# Changing a minibinder against a Haloplanus DUF7344 protein, step by step

The starting design is a 65-residue helical minibinder that lays its second and third helices against a largely helical patch of a DUF7344 domain-containing protein from Haloplanus. All structures and binding outcomes here are computed rather than measured.

Target sequence: MTTSNVNRSGDTTSEGSGGNRHRTSEERVDAVFGVLSDARRRRTIRILQTREGSISVPALAETLAAREPGDPDPDRLVVSLQHVHLPKLETTGIVEYTSDRSGVQYGGGPLVERLLEQV

Starting binder: PFNFNFKNEEEREEQFKKAAEEAKKKGKSLDEVLDDFREYLLETGKYDPDEYMENFIDYYFKYIA

In silico complex, binder last:
Amino acid sequence: MTTSNVNRSGDTTSEGSGGNRHRTSEERVDAVFGVLSDARRRRTIRILQTREGSISVPALAETLAAREPGDPDPDRLVVSLQHVHLPKLETTGIVEYTSDRSGVQYGGGPLVERLLEQV
Amino acid sequence: PFNFNFKNEEEREEQFKKAAEEAKKKGKSLDEVLDDFREYLLETGKYDPDEYMENFIDYYFKYIA
């Protein structure tokens, strides 16, 4: 496909429309800012970006506990990740669950990466 | 299962206590309760899950677990 590399994303589900996107860029920007507004979610993204594969949720919680002030309980972090933060990250496409849902991996793209450089 | 009034902190904690105790009597896991609570918060549209979910998790680990 000629001339389309500038506007391509991996998130296209429609044909016949003028763009490869099925939601407004403003809605996606708002969603990404909402996800990035929380320090724990930002730390999570940075951890996942450095990996070549998935990490189990317990291992992610241990990594977060080591990096957060106050040395939070990893067992509580697992619950917080599973029920608060990972759902938001997955809904926006920034992370992806493994097929058995025991782990997660980075699934974000250029927008997330550019915005994280600012914070 | 949830009918929260979040304007008064004491009433909020009492509602968390009742919700956790009812879930325990019915044999619901913590995961099931939290999934239900998250869905409730999203459906009402008035409450940020970041704040209210973390408050419930804190309460559970401090007093119920």

From the binder's helix 2, Leu30 rests on the target's Val79, while Asp31, Leu34, Asp35 and Arg38 gather around the target's His83, with Arg38 also reaching Pro87. From helix 3, Met53, Ile57 and Phe61 cover the target's Asp75, Arg76, Val79, His83 and Val84.

The binder's acids meet a set of basic target residues: Asp48 pairs with Lys88, Asp50 with Arg41 and Lys88, Glu54 with Arg40 and Arg76, and Asp58 with Arg76. Each step changes the parent sequence, meaning the best design up to that point.

## D58E/F61Y

I'd call D58E/F61Y a predicted loser for binding the target. The longer Glu58 fails to keep Asp58's salt bridge to the target's Arg76, and Tyr61 holds Arg76 but gives up Asp75 and Val79. The binder's Glu54 and Ile57 also let go of Arg76. This end of helix 3 seems to fit less closely, though either change could be responsible.

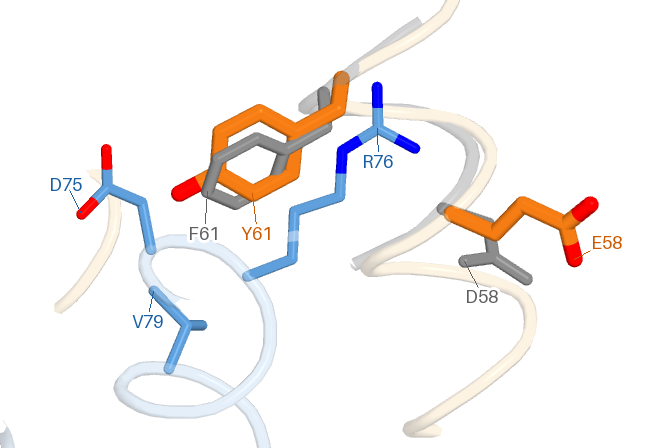
F61Y and D58E beside the target's Asp75, Arg76 and Val79, with old side chains gray, new ones orange and target residues blue. Only one of the repeated predictions is pictured each time, with dashes for its possible hydrogen bonds; the description keeps to bonds found in a majority of the models.

## D58G/F61K

D58G/F61K in the binder weakens predicted binding. Gly58 only grazes the target's Arg76, and Lys61 only grazes Asp75, where the phenyl ring covered three residues. The binder's Leu30 also comes off Val79. I suspect the lost packing matters, and glycine may loosen the helix too.

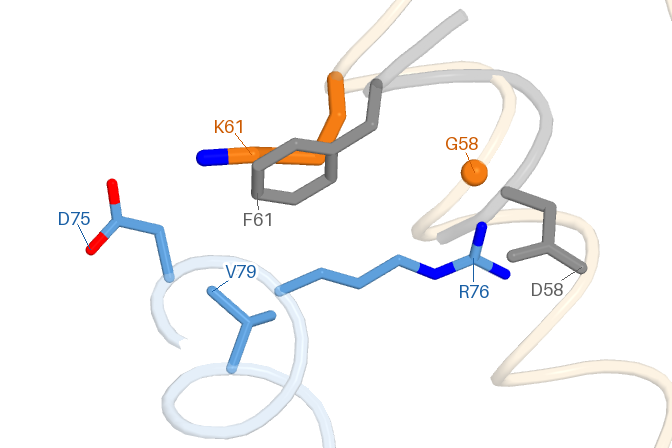
F61K and D58G near the target's Asp75, Arg76 and Val79.

## D31S/F37L

In terms of modelled binding, D31S/F37L puts the binder on par with the parent sequence, which stays. Ser31 keeps the hydrogen bond to the target's His83 but not the packing, so a small neutral partner apparently suffices. Position 37 has no lasting target contact with either side chain.

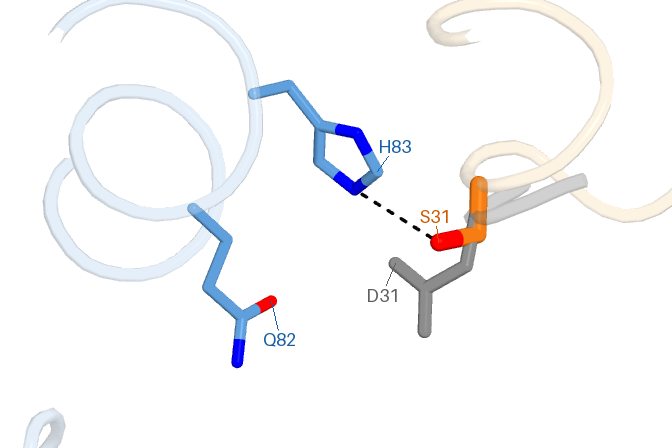
D31S beside the target's Gln82 and His83.

## D50S/E54H

I'd call D50S/E54H a heavy loser for predicted binding. The variant cannot be placed reliably on the target, so there are no new contacts to read. Between them, the old acids paired with the target's Arg40, Arg41, Arg76 and Lys88, and Glu54 also hydrogen-bonded to Ser80 and His85. Removing both probably leaves this basic surface without enough countercharge.

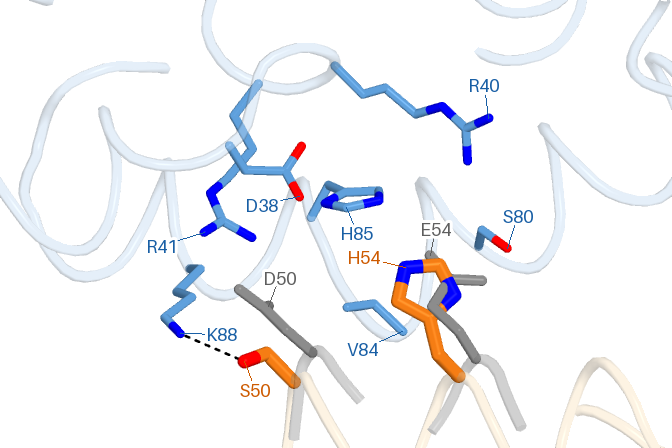
E54H and D50S with the target's Asp38, Arg40, Arg41, Ser80, Val84, His85 and Lys88.

## P49V

P49V in the binder strengthens predicted binding and enters the parent sequence. At the start of helix 3, proline brushes the target's Val84 and Lys88, and valine brushes only Lys88. The contacts don't explain the gain; freeing the backbone from proline's ring may help seat the neighbouring Asp50.

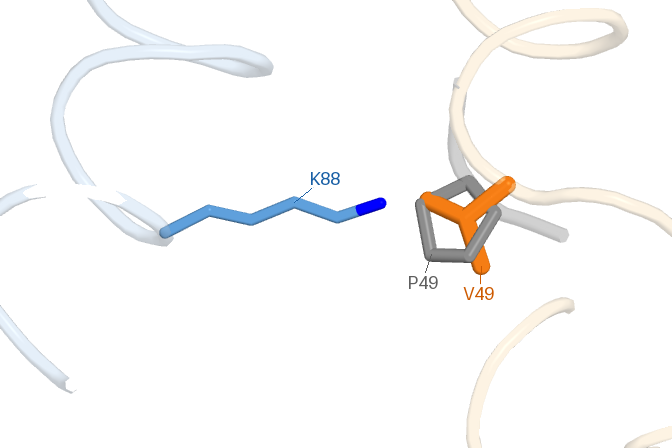
P49V next to the target's Lys88.

## D50W

For binding the target, D50W is expected to make the binder inferior to the parent sequence. Tryptophan lies against the target's Val84, Pro87 and Lys88, but forfeits the salt bridges to Arg41 and Lys88. The binder's Asp35, Met53 and Glu54 each lose a contact too. Aspartate sat uncomfortably near the target's Asp38, yet its ion pairs seem worth more than the added bulk.

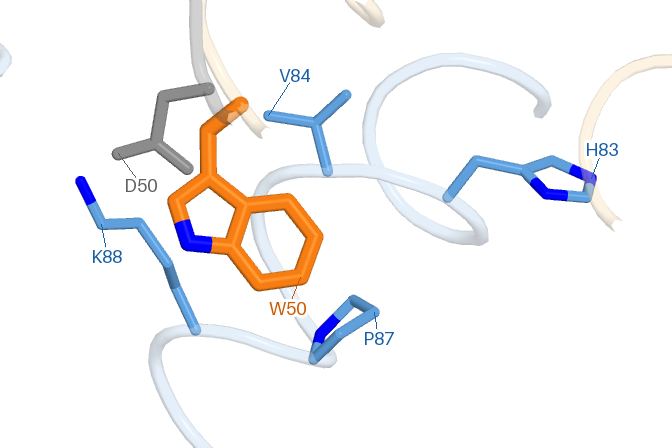
D50W with the target's His83, Val84, Pro87 and Lys88, the old binder laid onto the new pose.

## K25A

I'd call K25A neutral for predicted binding, and it is not kept. Position 25 is in helix 1, where neither lysine nor alanine engages the target. The binder's Val49 settles against the target's Lys88, to no evident benefit.

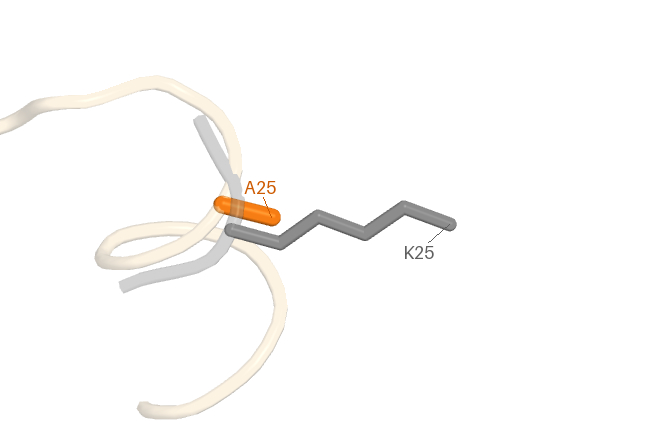
K25A, with no target residue close enough to draw.

## D35I/F37L

D35I/F37L in the binder strengthens computed binding, and both changes are carried forward. Ile35 trades a hydrogen bond to the target's His83 for a light touch, while Leu37 stays off the target. A nonpolar neighbour may suit the imidazole ring and cost less to desolvate than aspartate. F37L was neutral alongside D31S, but neither change is tested alone, so I can't divide the credit.

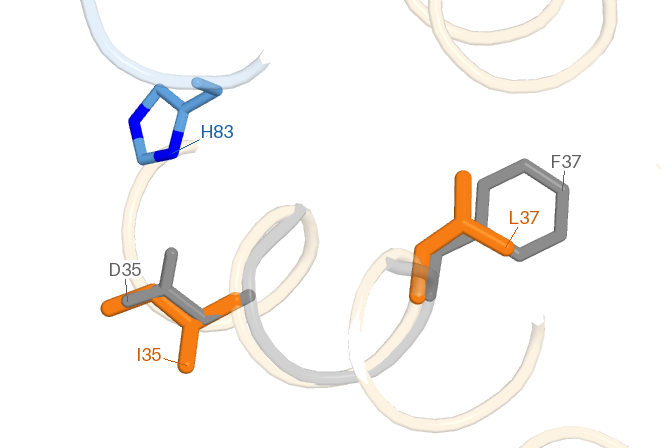
D35I and F37L, with the target's His83.

## R12Q

In terms of predicted binding, R12Q leaves the binder level with the parent sequence, so Arg12 stays. Neither side chain at this helix 1 position holds a target contact, and shedding a positive charge here seems to matter little.

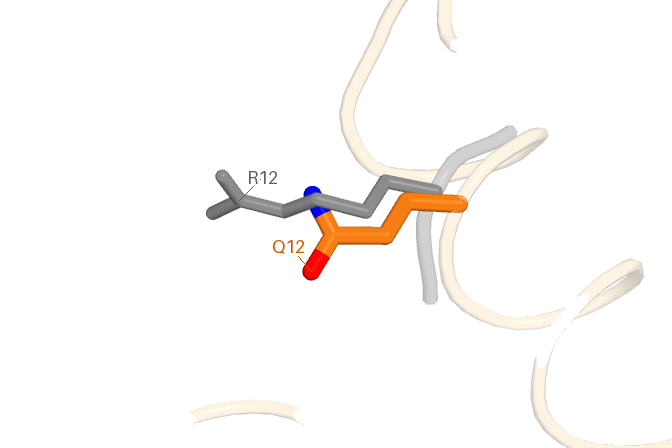
R12Q, with no target residue within drawing range.

## R38M/D58R

I'd call R38M/D58R a major loser for modelled binding. No dependable pose emerges. The binder's Arg38 had rested on the target's Pro87, and Asp58 had paired with Arg76. An arginine at 58 would face that like charge, which makes repulsion plausible, but the loss of Arg38 could matter as much.

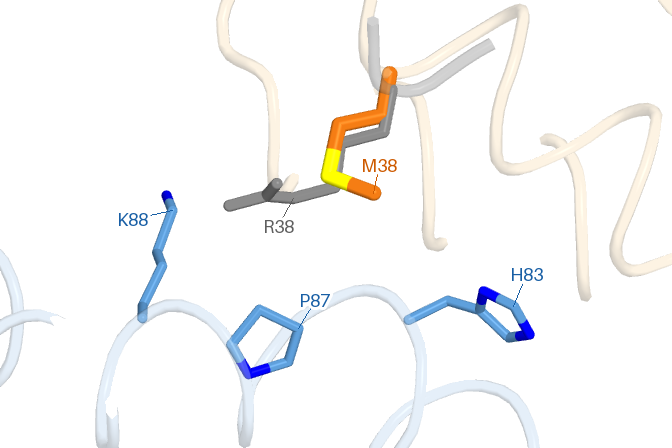
R38M near the target's His83, Pro87 and Lys88, the variant laid onto the earlier design's pose.

## E54W

E54W in the binder greatly weakens predicted binding. Glutamate bridged the target's Arg40 and Arg76 and hydrogen-bonded to Ser80, His85 and, through backbone, Arg76. Tryptophan manages only a glancing touch on His85, and the binder's Ile57 comes off Arg76. This single change is good evidence that the site wants a carboxylate capable of serving several partners at once.

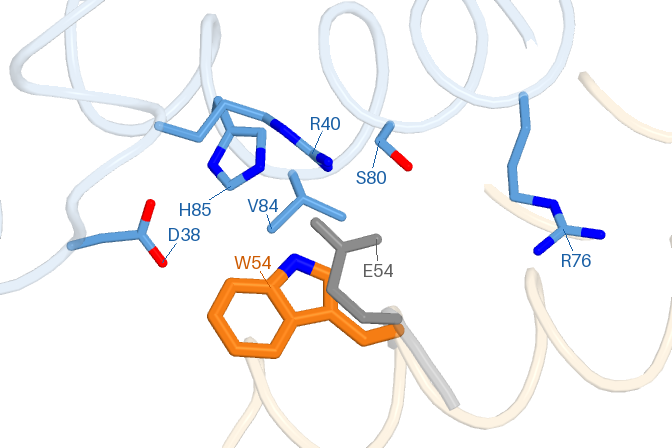
E54W among the target's Asp38, Arg40, Arg76, Ser80, Val84 and His85.

## D31T/D50H

For binding the target, D31T/D50H is predicted to make the binder far inferior to the parent sequence. Thr31 still leans on the target's His83 but loses the hydrogen bond. His50 hydrogen-bonds to Arg41 and contacts Val84, yet keeps neither salt bridge. That echoes D50W, although the threonine may add to the damage.

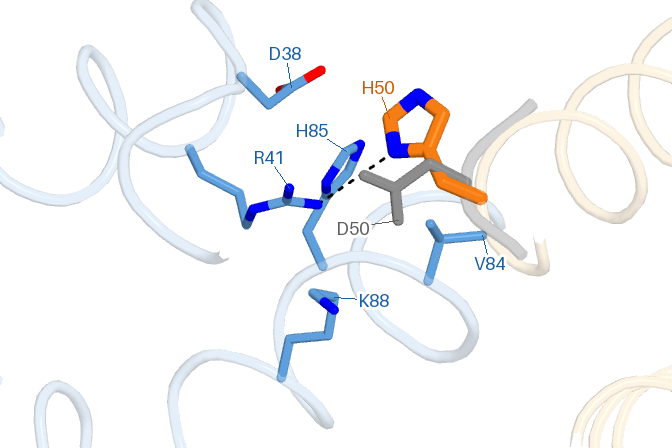
D50H with the target's Asp38, Arg41, Val84, His85 and Lys88.

## Y52T/I64F

I'd call Y52T/I64F a predicted winner, and both changes join the parent sequence. These helix 3 positions make no persistent target contact before or after, so the interface offers no explanation. They may alter how the helix packs within the binder, but that is a guess.

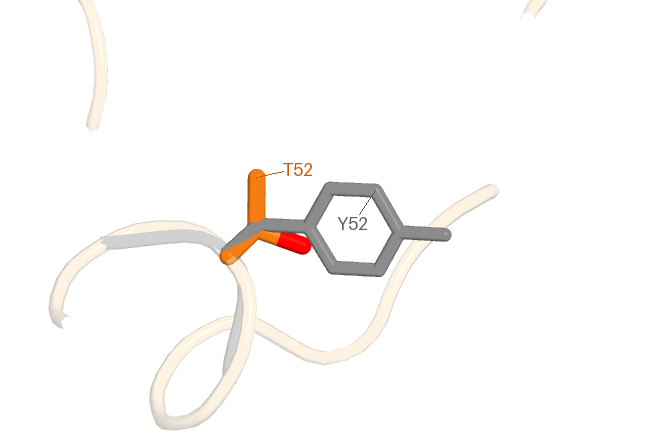
Y52T, with no target residue near enough to show.

## D31T/E54Y

D31T/E54Y in the binder sharply weakens computed binding. Thr31 now only skims the target's His83. Tyr54 finds hydrogen bonds to the target's Asp38 and His85 and lies against Val84 and His85, but abandons Arg40, Arg76 and Ser80. As with E54W, an aromatic ring appears a poor substitute for the charge, though position 31 may contribute.

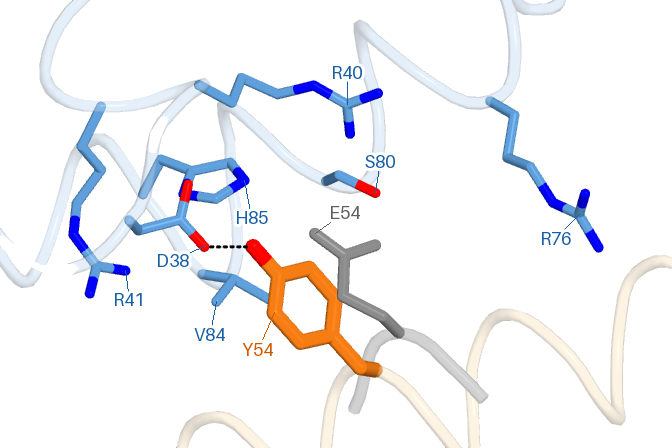
E54Y amid the target's Asp38, Arg40, Arg41, Arg76, Ser80, Val84 and His85.

## M53K/E54D

In terms of modelled binding, M53K/E54D puts the binder far below the parent sequence. Lys53 hydrogen-bonds to the backbone of the target's His83, replacing methionine's packing on His83 and Val84. Asp54 keeps Ser80 and touches Val84 but pairs with neither arginine, presumably because it is one methylene too short. The binder's Asp31 and Arg38 lose packing as well, and either change could drive the decline.

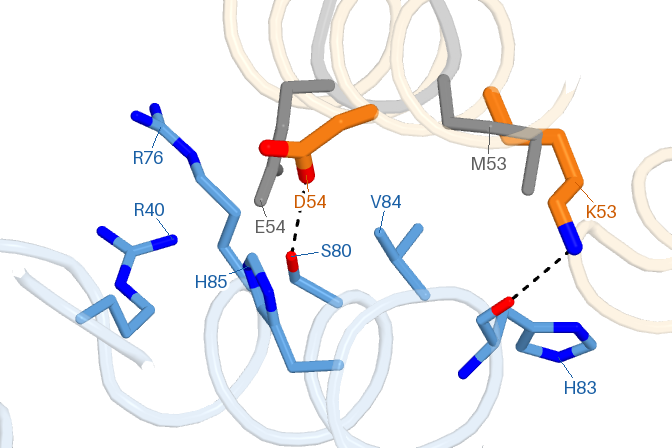
E54D and M53K with the target's Arg40, Arg76, Ser80, His83, Val84 and His85.

## L37F/R38K

I'd call L37F/R38K a large loser for predicted binding. Phe37 remains off the target. Lys38 hydrogen-bonds to the backbone of the target's His83 but drops arginine's contact with Pro87, and the binder's Met53 leaves His83. Arginine's broad, flat end may cover this edge better, although the restored phenylalanine could also crowd the current fold.

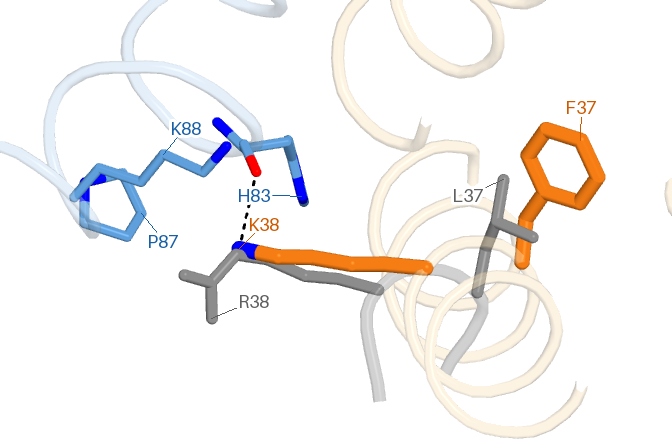
R38K and L37F, with the target's His83, Pro87 and Lys88.

## D58N

D58N in the binder leaves predicted binding about as is, and Asp58 is retained. Asparagine hydrogen-bonds to the target's Arg76 and rests against it, while the binder's Glu54 loses its links to that arginine. Salt bridges to Arg76 therefore look dispensable, at least when a similarly sized polar group stays in touch.

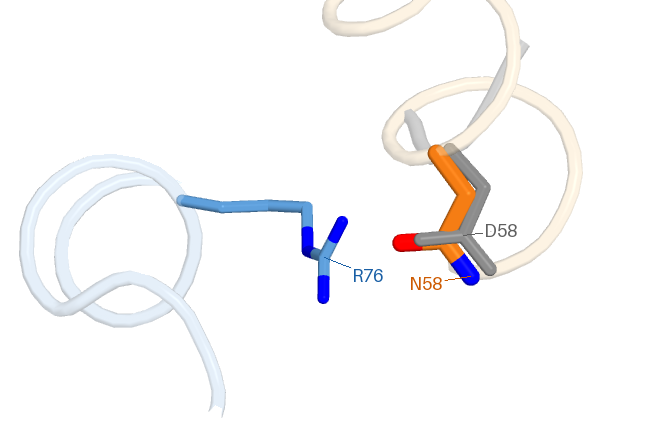
D58N beside the target's Arg76.

## V49I

For binding the target, V49I is expected to match the parent sequence, and it is not adopted. Both branched side chains merely brush the target's Lys88, so the extra carbon seems to find nothing useful.

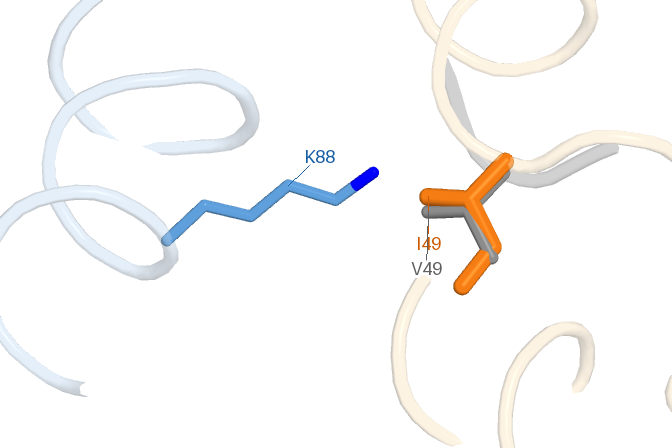
V49I next to the target's Lys88.

## The resulting design and what the target wants

The best design carries D35I/F37L/P49V/Y52T/I64F. Its predicted binding is far better than that of the starting design, and its interface is modelled with confidence.

Final binder: PFNFNFKNEEEREEQFKKAAEEAKKKGKSLDEVLIDLREYLLETGKYDVDETMENFIDYYFKYFA

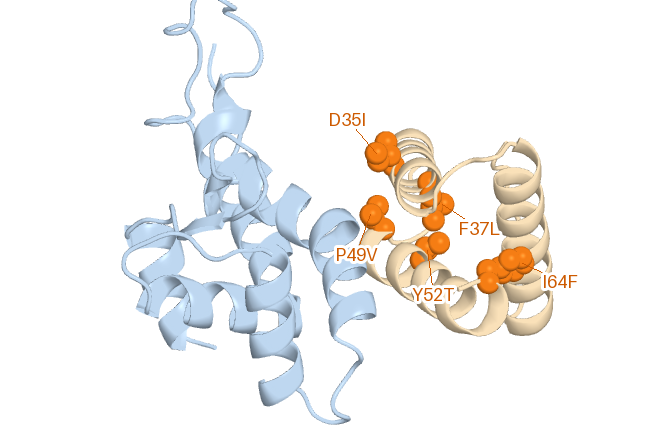
The whole final complex, target pale blue and binder pale orange, with side chains that differ from the start as orange spheres.

Above all, the predictions favor two acids on the binder's helix 3: Glu54, reaching the target's Arg40, Arg76, Ser80 and His85, and Asp50, between Arg41 and Lys88. Every variant replacing either fares worse. Position 58 accepts aspartate or asparagine against Arg76.

Around these, the models favor nonpolar cover from the binder's Leu30, Leu34, Met53, Ile57 and Phe61 over the target's Val79, His83, Val84 and nearby side chains, though none of the five is tested alone. The target's His83 takes a hydrogen bond from aspartate or serine at 31 and, in the final model, packing from Ile35. Arg38 is best left on the target's Pro87. At the margin, valine or isoleucine suits position 49, and the gain from Y52T/I64F suggests that residues off the interface also count.

The predictions argue against aromatic rings at 50 or 54. With less certainty, since these come in pairs, they also disfavor shortening Glu54, threonine at 31, replacing Arg38 or Phe61, and placing positive charge at 53 or 58, facing an already basic surface.